# Shaping a nanobody against a Veillonella nucleotidyltransferase

This site on a predicted nucleotidyltransferase from Veillonella mixes exposed hydrophobic side chains with acids and lysines. A binder has to cover the nonpolar patches while finding partners for nearby charges of both signs.

The target sequence: MVQNLDVIKIKALPILKEANVSSAYIFGSHARGEATEFSDIDLLIDYGASTKSMFELSELKYKLAKALNKSVDLVSTNSLRNDYFSKQINKDKICILGE

The starting nanobody: EVQLVESGGGLVQAGDSLRLSCTASGRTLDYADVAWFRQAPGKEREFVSVIDVRAEFPDYADSVRGRFSISADSAKNTVYLQMNSLKPEDTAVYYCAVRWGVGLGRRRSSEFYDHWGQGTQVTVSS

Computed backbone of the complex, before any changes:
């Protein structure tokens, strides 16, 4: 079952807030309305000034995946470069937390 | 230092099954995505399957969906690929790959994996 953006937001927001994420966006197939039942959920997240360990990030990914009952690919705004991948994310992203 | 050792490859006939294993040493797989990729002679390496070991959410390439099953045994630090209903087109060297962390990119793409095994040959004859 493909979850719509509102459902993803409702389920993800408490977890993102508990982790002190500054902003979050959905991108990829879910943002473009092209998701299938096999599509991962793609999230772009910004931690603001905070530094998060690999364990903290892995725990966030795990909690989101369990809440959404779906694998989640997290991408950090700090890892974005001015390449094709980053440009496509910025083109299709939809805000679910922050700003 | 992380090392990955694949095993379970071999020569089988079409319709047979094989089970591949990927065992990691040096670091637990509990926080990892572990993937299988394959490469046939003269072809580019292609995605086969991946599992988020802790969350246990597998994914598969369309060409193997329904025939292959990926699973993890965290206690043995091992990921398995059960390959059923094998076809000659499945002939390839199968590679285990692992990544830890977040912000790397999509788990189907080989470029986002930083640790690779040496591969195990699977040959499926008609």
């Amino acid at each position: 079952m493909v979850q719509n953006l509102d459902v993803i937001k409702i389920k993800a927001l408490p977890i993102l807030k508990e982790a002190n994420v500054s902003s979050a966006y959905i991108f990829g197939s879910h943002a473009r309305g092209e998701a299938t039942e096999f599509s991962d959920i793609d999230l772009l997240i910004d931690y603001g000034a905070s530094t998060k360990s690999m364990f903290e990030l892995s725990e966030l990914k795990y909690k989101l995946a369990k809440a959404l009952n779906k694998s989640v690919d997290l991408v950090s705004t700090n890892s974005l470069r001015n390449d094709y991948f980053s440009k496509q994310i910025n083109k299709d992203k939809i805000c679910i937390l922050g700003e | 230092e992380v090392q990955l050792v694949e095993s379970g490859g071999g020569l089988v006939q079409a319709g047979d099954s094989l089970r591949l294993s990927c065992t990691a040493s040096g670091r637990t797989l509990d926080y990892a995505d572990v993937a299988w990729f394959r490469q046939a002679p003269g072809k580019e390496r292609e995605f086969v399957s991946v599992i988020d070991v802790r969350a246990e959410f597998p994914d598969y390439a369309d060409s193997v969906r329904g025939r292959f099953s990926i699973s993890a045994d965290s206690a043995k630090n091992t990921v398995y690929l059960q390959m059923n209903s094998l076809k000659p087109e499945d002939t390839a060297v199968y590679y285990c790959a692992v990544r830890w962390g977040v912000g790397l990119g999509r788990r189907r793409s080989s470029e986002f994996y930083d640790h690779w095994g040496q591969g195990t040959q699977v040959t499926v004859s008609s």

Every structure and binding outcome described here comes from computational prediction, not measurement. Residues are numbered sequentially along each chain, without an antibody numbering scheme. Each mutant changes the binder and is compared with its parent, the best design so far, called the incumbent.

## 1. R27T and D33N

In CDR1, R27 grazes target M54, while D33 forms a salt bridge with target K61. Changing both is predicted to be severely damaging. No reliable pose emerges. Neutralizing the lysine's partner is a plausible cause, though R27T may contribute.

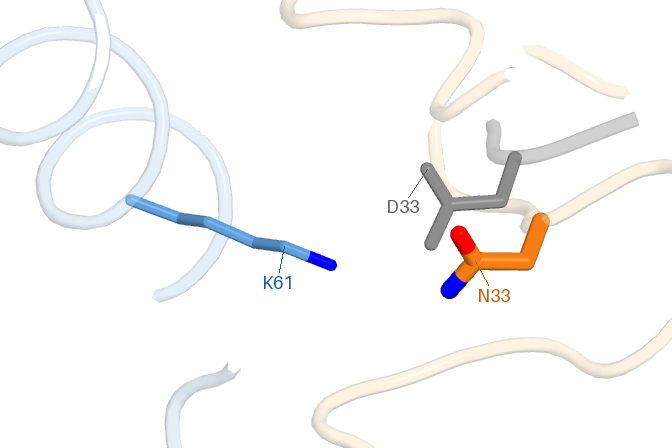
D33N near target K61, with the old side chain gray, the new one orange and the target residue blue. In every panel, a dashed line is a polar contact in that particular model; some don't hold up in repeat predictions, and the text doesn't count them.

## 2. F57T

F57 in CDR2 rests against target A65, N69, K70 and S71. Threonine here is predicted to be severely damaging, and the binder's placement becomes uncertain. A short side chain branching next to the backbone may fit poorly where the flat ring lies.

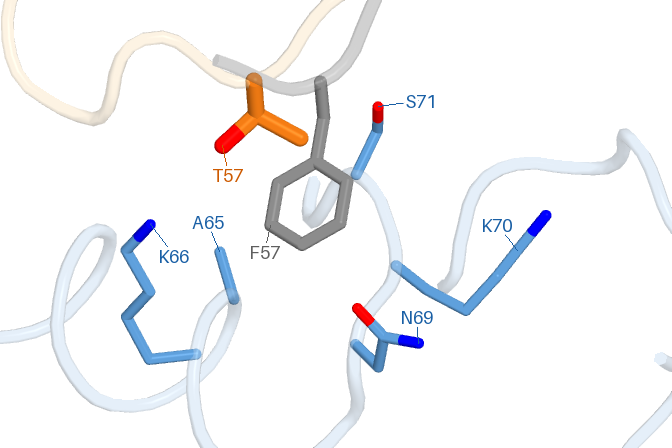
F57T beside target A65, K66, N69, K70 and S71.

## 3. R54Y and F57R

Binder R54 pairs with target E59 and leans on target Y62; binder F57 covers the patch around target A65. The combination is predicted to be damaging. Without a dependable pose, the loss could reflect either removing the salt bridge or bringing arginine near target lysines.

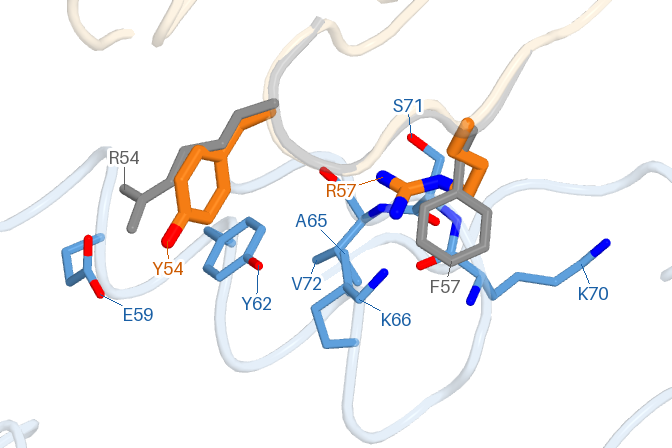
R54Y and F57R laid onto the incumbent's pose, near target E59, Y62, A65, K66 and K70.

## 4. R54G and G105P

Binder R54 contacts target E59 and Y62, while G105 in CDR3 brushes target D73 and V75. The predicted damage is large, with no convincing complex. Glycine cannot keep the salt bridge, and proline may distort the loop.

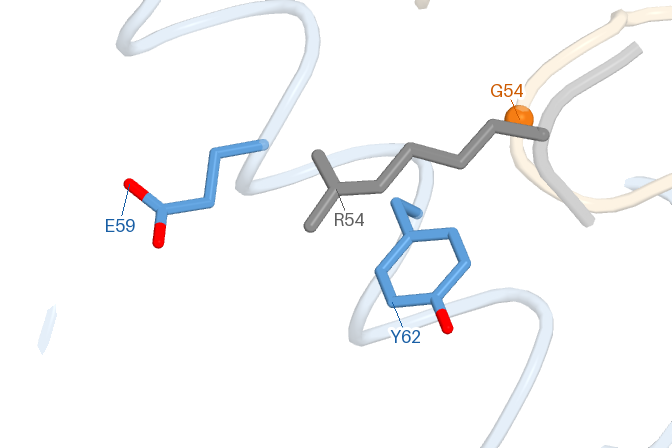
R54G with target E59 and Y62.

## 5. A55L and F57S

Binder A55 touches target Y62, and binder F57 spans target A65 and N69 through S71. The pair is predicted to be tolerated, without gain, so the incumbent stays.

The pose shifts: L55 meets target K61 and Y62, while S57 only skims target S71. Binder D33 and R99 lose their salt bridges, but new bonds to target S58, S76 and D83 may compensate.

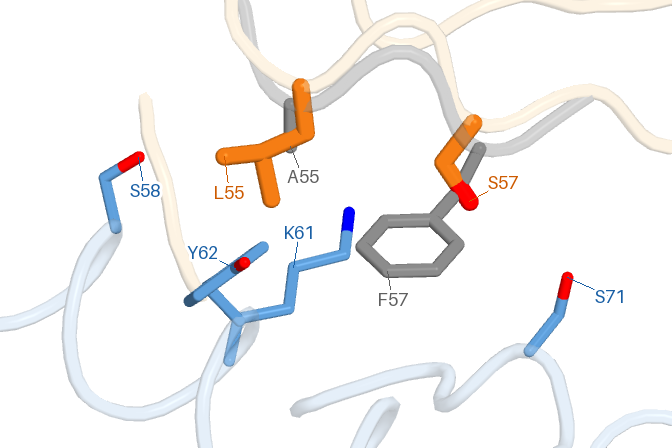
A55L and F57S near target S58, K61, Y62 and S71, with the old binder laid onto the new pose.

## 6. D52E and R106L

Binder D52 pairs with target K61. Binder R106 pairs with target D42 but also lies near the like-charged target R32. This mutant is predicted to be damaging. Its pose is unresolved, so neither the longer acid nor the missing arginine can be singled out.

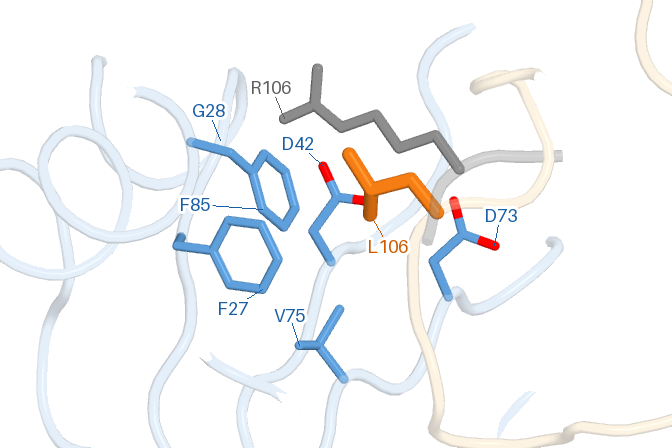
R106L among target F27, D42, D73, V75 and F85.

## 7. A55Q

The methyl group of binder A55 sits against target Y62. Glutamine is predicted to be damaging and yields no trustworthy pose. Its polar amide may be costly to bury beside the ring.

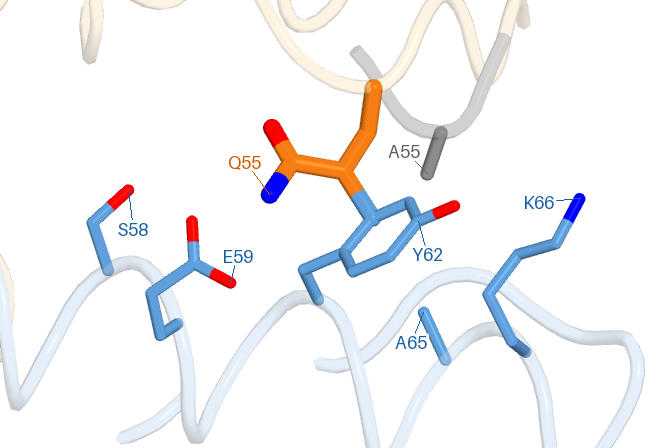
A55Q near target S58, E59, Y62, A65 and K66.

## 8. F57I

The ring of binder F57 lies across target A65, N69, K70 and S71. Replacing it with isoleucine is predicted to be damaging, leaving the pose unsettled. Hydrophobicity alone seems insufficient, and the beta branching shared with threonine may be the obstacle.

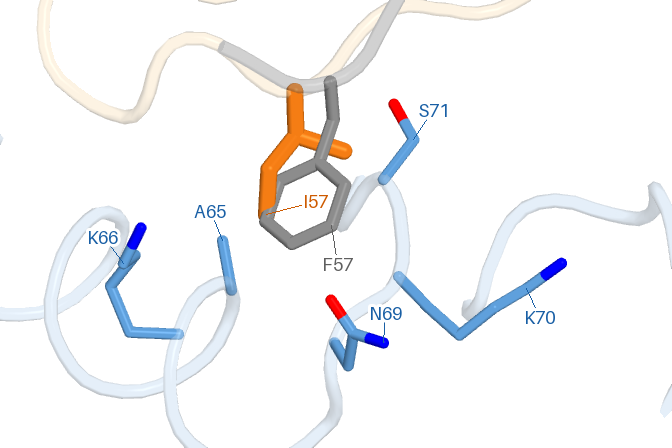
F57I alongside target A65, K66, N69, K70 and S71.

## 9. R27F and D59W

Binder R27 hardly reaches target M54, and D59 in CDR2 sits near another acid, target D40. The changes are predicted to be advantageous, and both enter the incumbent.

F27 makes no lasting contact, whereas W59 lies against target D40 and hydrogen-bonds to the backbone of target F38. Elsewhere, binder R106 reaches target F85, and binder R107 bonds to the backbone of target V72. Trading repulsion for an indole's packing and hydrogen bond may help, although the two changes are not separated.

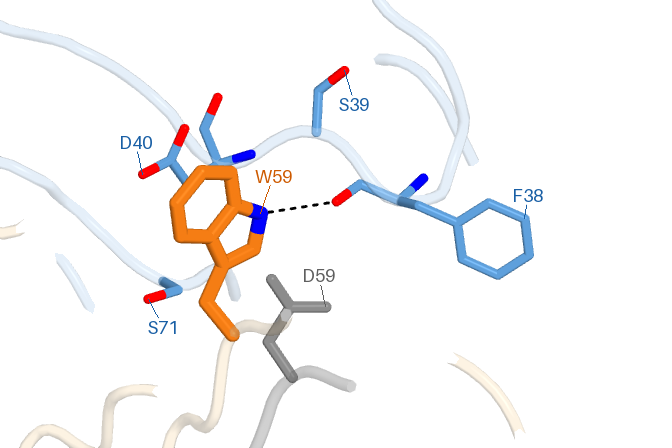
D59W with target F38, S39, D40 and S71.

## 10. D33P and G103N

In the new incumbent, D33 pairs with target K61, and G103 lightly contacts target L74, S76 and S79. The prediction is severe damage, with no reliable pose. Proline removes the charge pair, while asparagine may crowd CDR3's approach to the target strand.

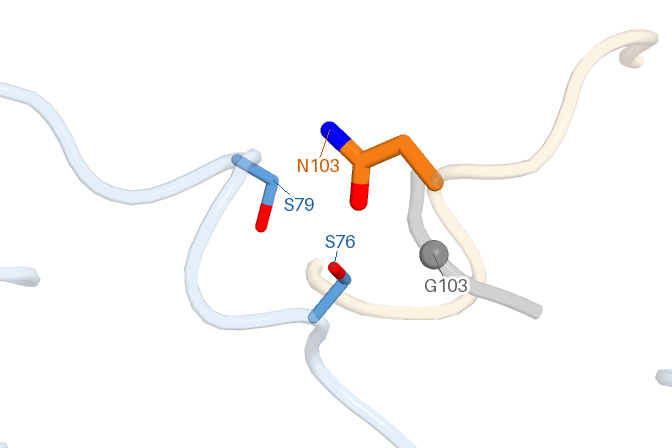
G103N near target S76 and S79.

## 11. R54E and R106F

Binder R54 engages target E59 and Y62, and binder R106 rests on target F85. Together the changes are predicted to be highly damaging. The complex is poorly defined, but an acid facing target E59 plausibly turns attraction into repulsion. The phenylalanine's share is unknown.

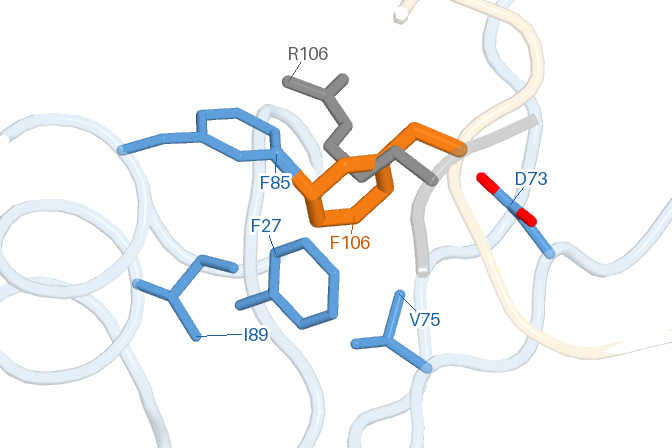
R106F among target F27, D73, V75, F85 and I89.

## 12. F57S and R108L

Binder F57 now covers target K66 as well as its original patch, and binder R108 forms a salt bridge with target D40. This mutant is predicted to be tolerated, leaving the incumbent in place.

S57 hydrogen-bonds to the backbone of target S71, while L108 finds no steady partner. The small, unbranched serine may partly offset lost packing through that bond.

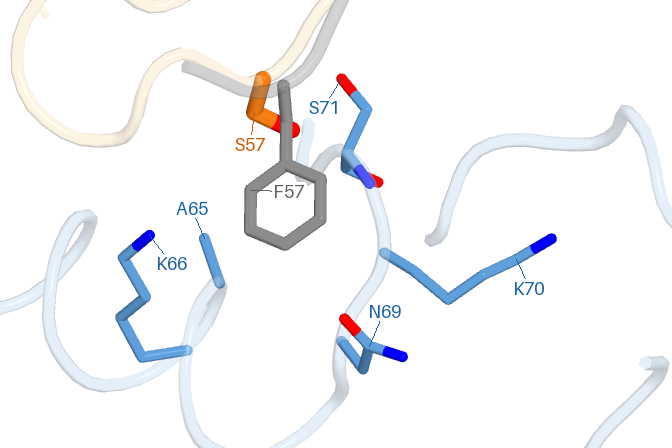
F57S beside target A65, K66, N69, K70 and S71.

## 13. F57Y and W59D

Binder F57 occupies the patch around target A65 and K66, while binder W59 contacts target F38 and D40. Adding a hydroxyl and restoring the acid is predicted to be severely damaging.

Y57 gains a hydrogen bond to target N69 but loses target K66. Binder D59 again faces target D40, and binder R106 leaves target F85 and lies near target R32. These like-charge approaches may contribute, but the tyrosine cannot be excluded.

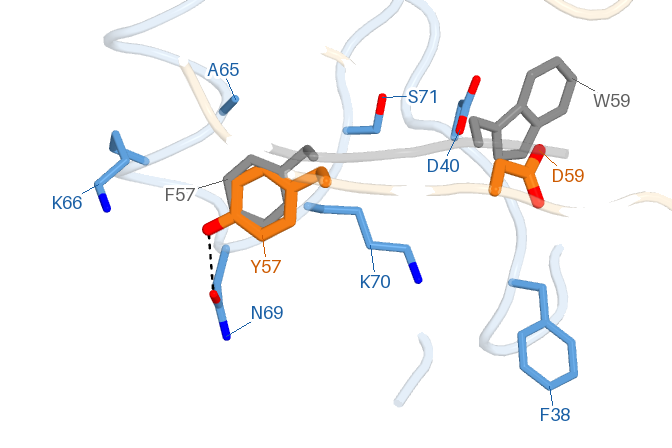
F57Y and W59D with target F38, D40, A65, K66 and N69.

## 14. D33N and R108K

Binder D33 and R108 form salt bridges with target K61 and D40, respectively. The predicted effect is highly damaging, and no clear pose results. Lysine keeps its position's charge while asparagine does not, so suspicion again falls on losing D33.

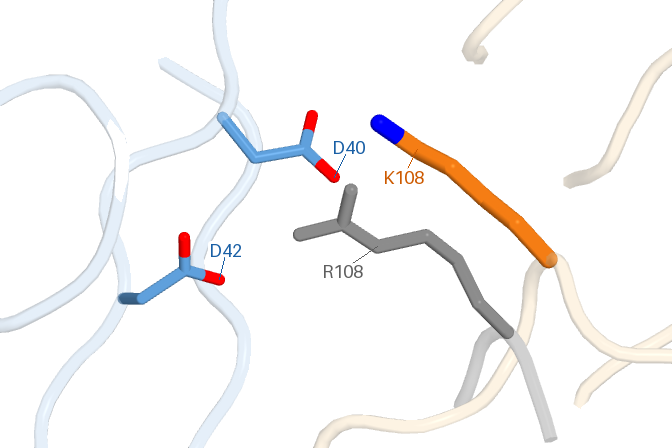
R108K near target D40 and D42.

## 15. W59D and R106P

Binder W59 contacts target F38 and D40, and binder R106 leans on target F85. The pair is predicted to be tolerated, but is not carried forward.

Binder D59 returns beside target D40, while P106 keeps the contact with target F85 and binder F112 joins it. Packing there may balance the repulsion; tryptophan at 59 is evidently dispensable in this setting.

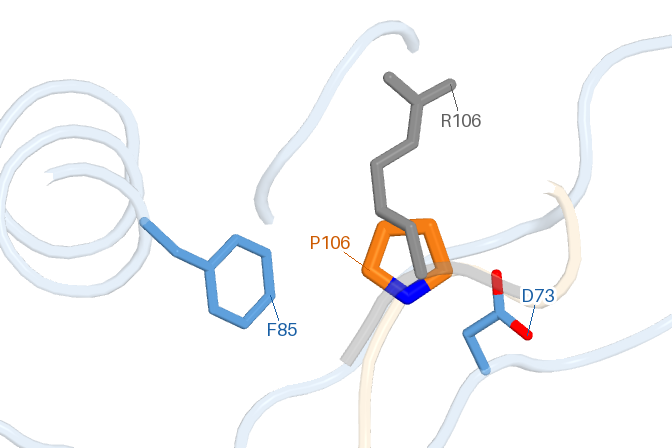
R106P near target D73 and F85, with the old binder laid onto the new pose.

## 16. R106E and S109W

In CDR3, R106 touches target F85, and S109 has no stable contact. These changes are predicted to be strongly advantageous, and both are kept.

E106 lies against target F27, despite the nearby acid of target D42. W109 settles on target F85, as do binder E111 and F112, which both leave target R81. Enclosing the exposed phenylalanine plausibly outweighs the charge penalty, though neither change is tested alone.

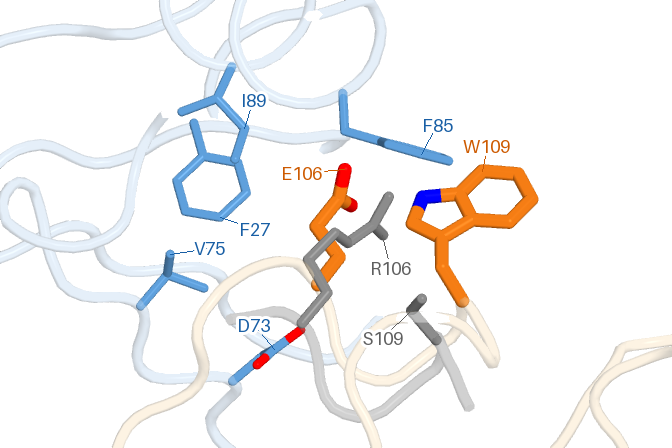
R106E and S109W among target F27, D73, V75, F85 and I89.

## 17. G101A

G101 in CDR3 makes only glancing contact with target K61 and L74. Alanine is predicted to be advantageous and joins the incumbent. It nestles against target S58 and K61, and its backbone hydrogen-bonds to that lysine. The methyl group probably fills a small gap and may steady the loop.

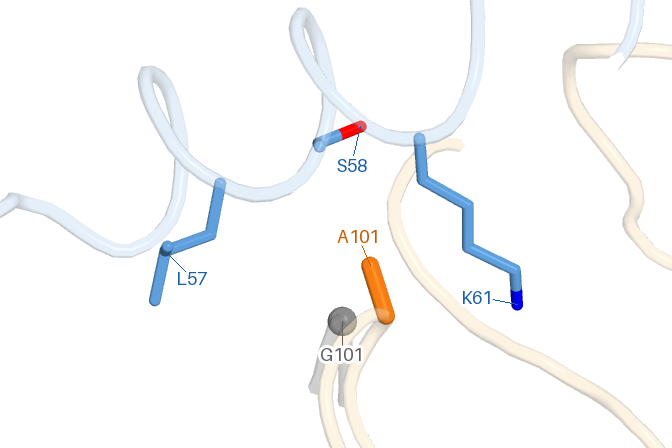
G101A with target L57, S58 and K61.

## What the target wants

The best design carries R27F, D59W, G101A, R106E and S109W. It is predicted to be far better than the start, with a confidently modelled interface.

Its sequence: EVQLVESGGGLVQAGDSLRLSCTASGFTLDYADVAWFRQAPGKEREFVSVIDVRAEFPWYADSVRGRFSISADSAKNTVYLQMNSLKPEDTAVYYCAVRWAVGLGERRWSEFYDHWGQGTQVTVSS

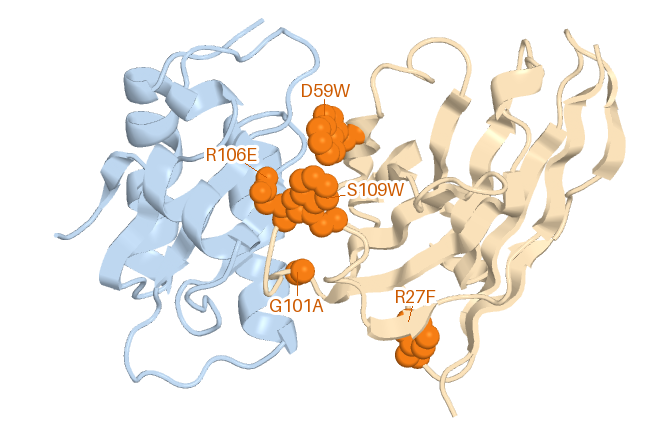
The final complex, with the target pale blue, the binder pale orange and the changed side chains as orange spheres.

The predictions favor an acid at binder position 33 for target K61, and arginine at 54 for target E59 and Y62, though the evidence comes from paired changes. Binder R99 and R107, never varied, supply salt bridges to target D73 and D40.

In CDR3, they favor a small alanine at 101, glycine at 103 for backbone pairing with target L74 and S76, and E106 together with an aromatic W109 for target F27 and F85. In CDR2, they favor a nonpolar residue at 55, phenylalanine at 57 and, less certainly, tryptophan at 59. Serine at 57 is tolerated in both combinations tried, and binder F27 has no evident interface role.

The changes to avoid, by these predictions, are beta-branched residues at 57, glutamine at 55, and removing or reversing the charges at binder positions 33 and 54.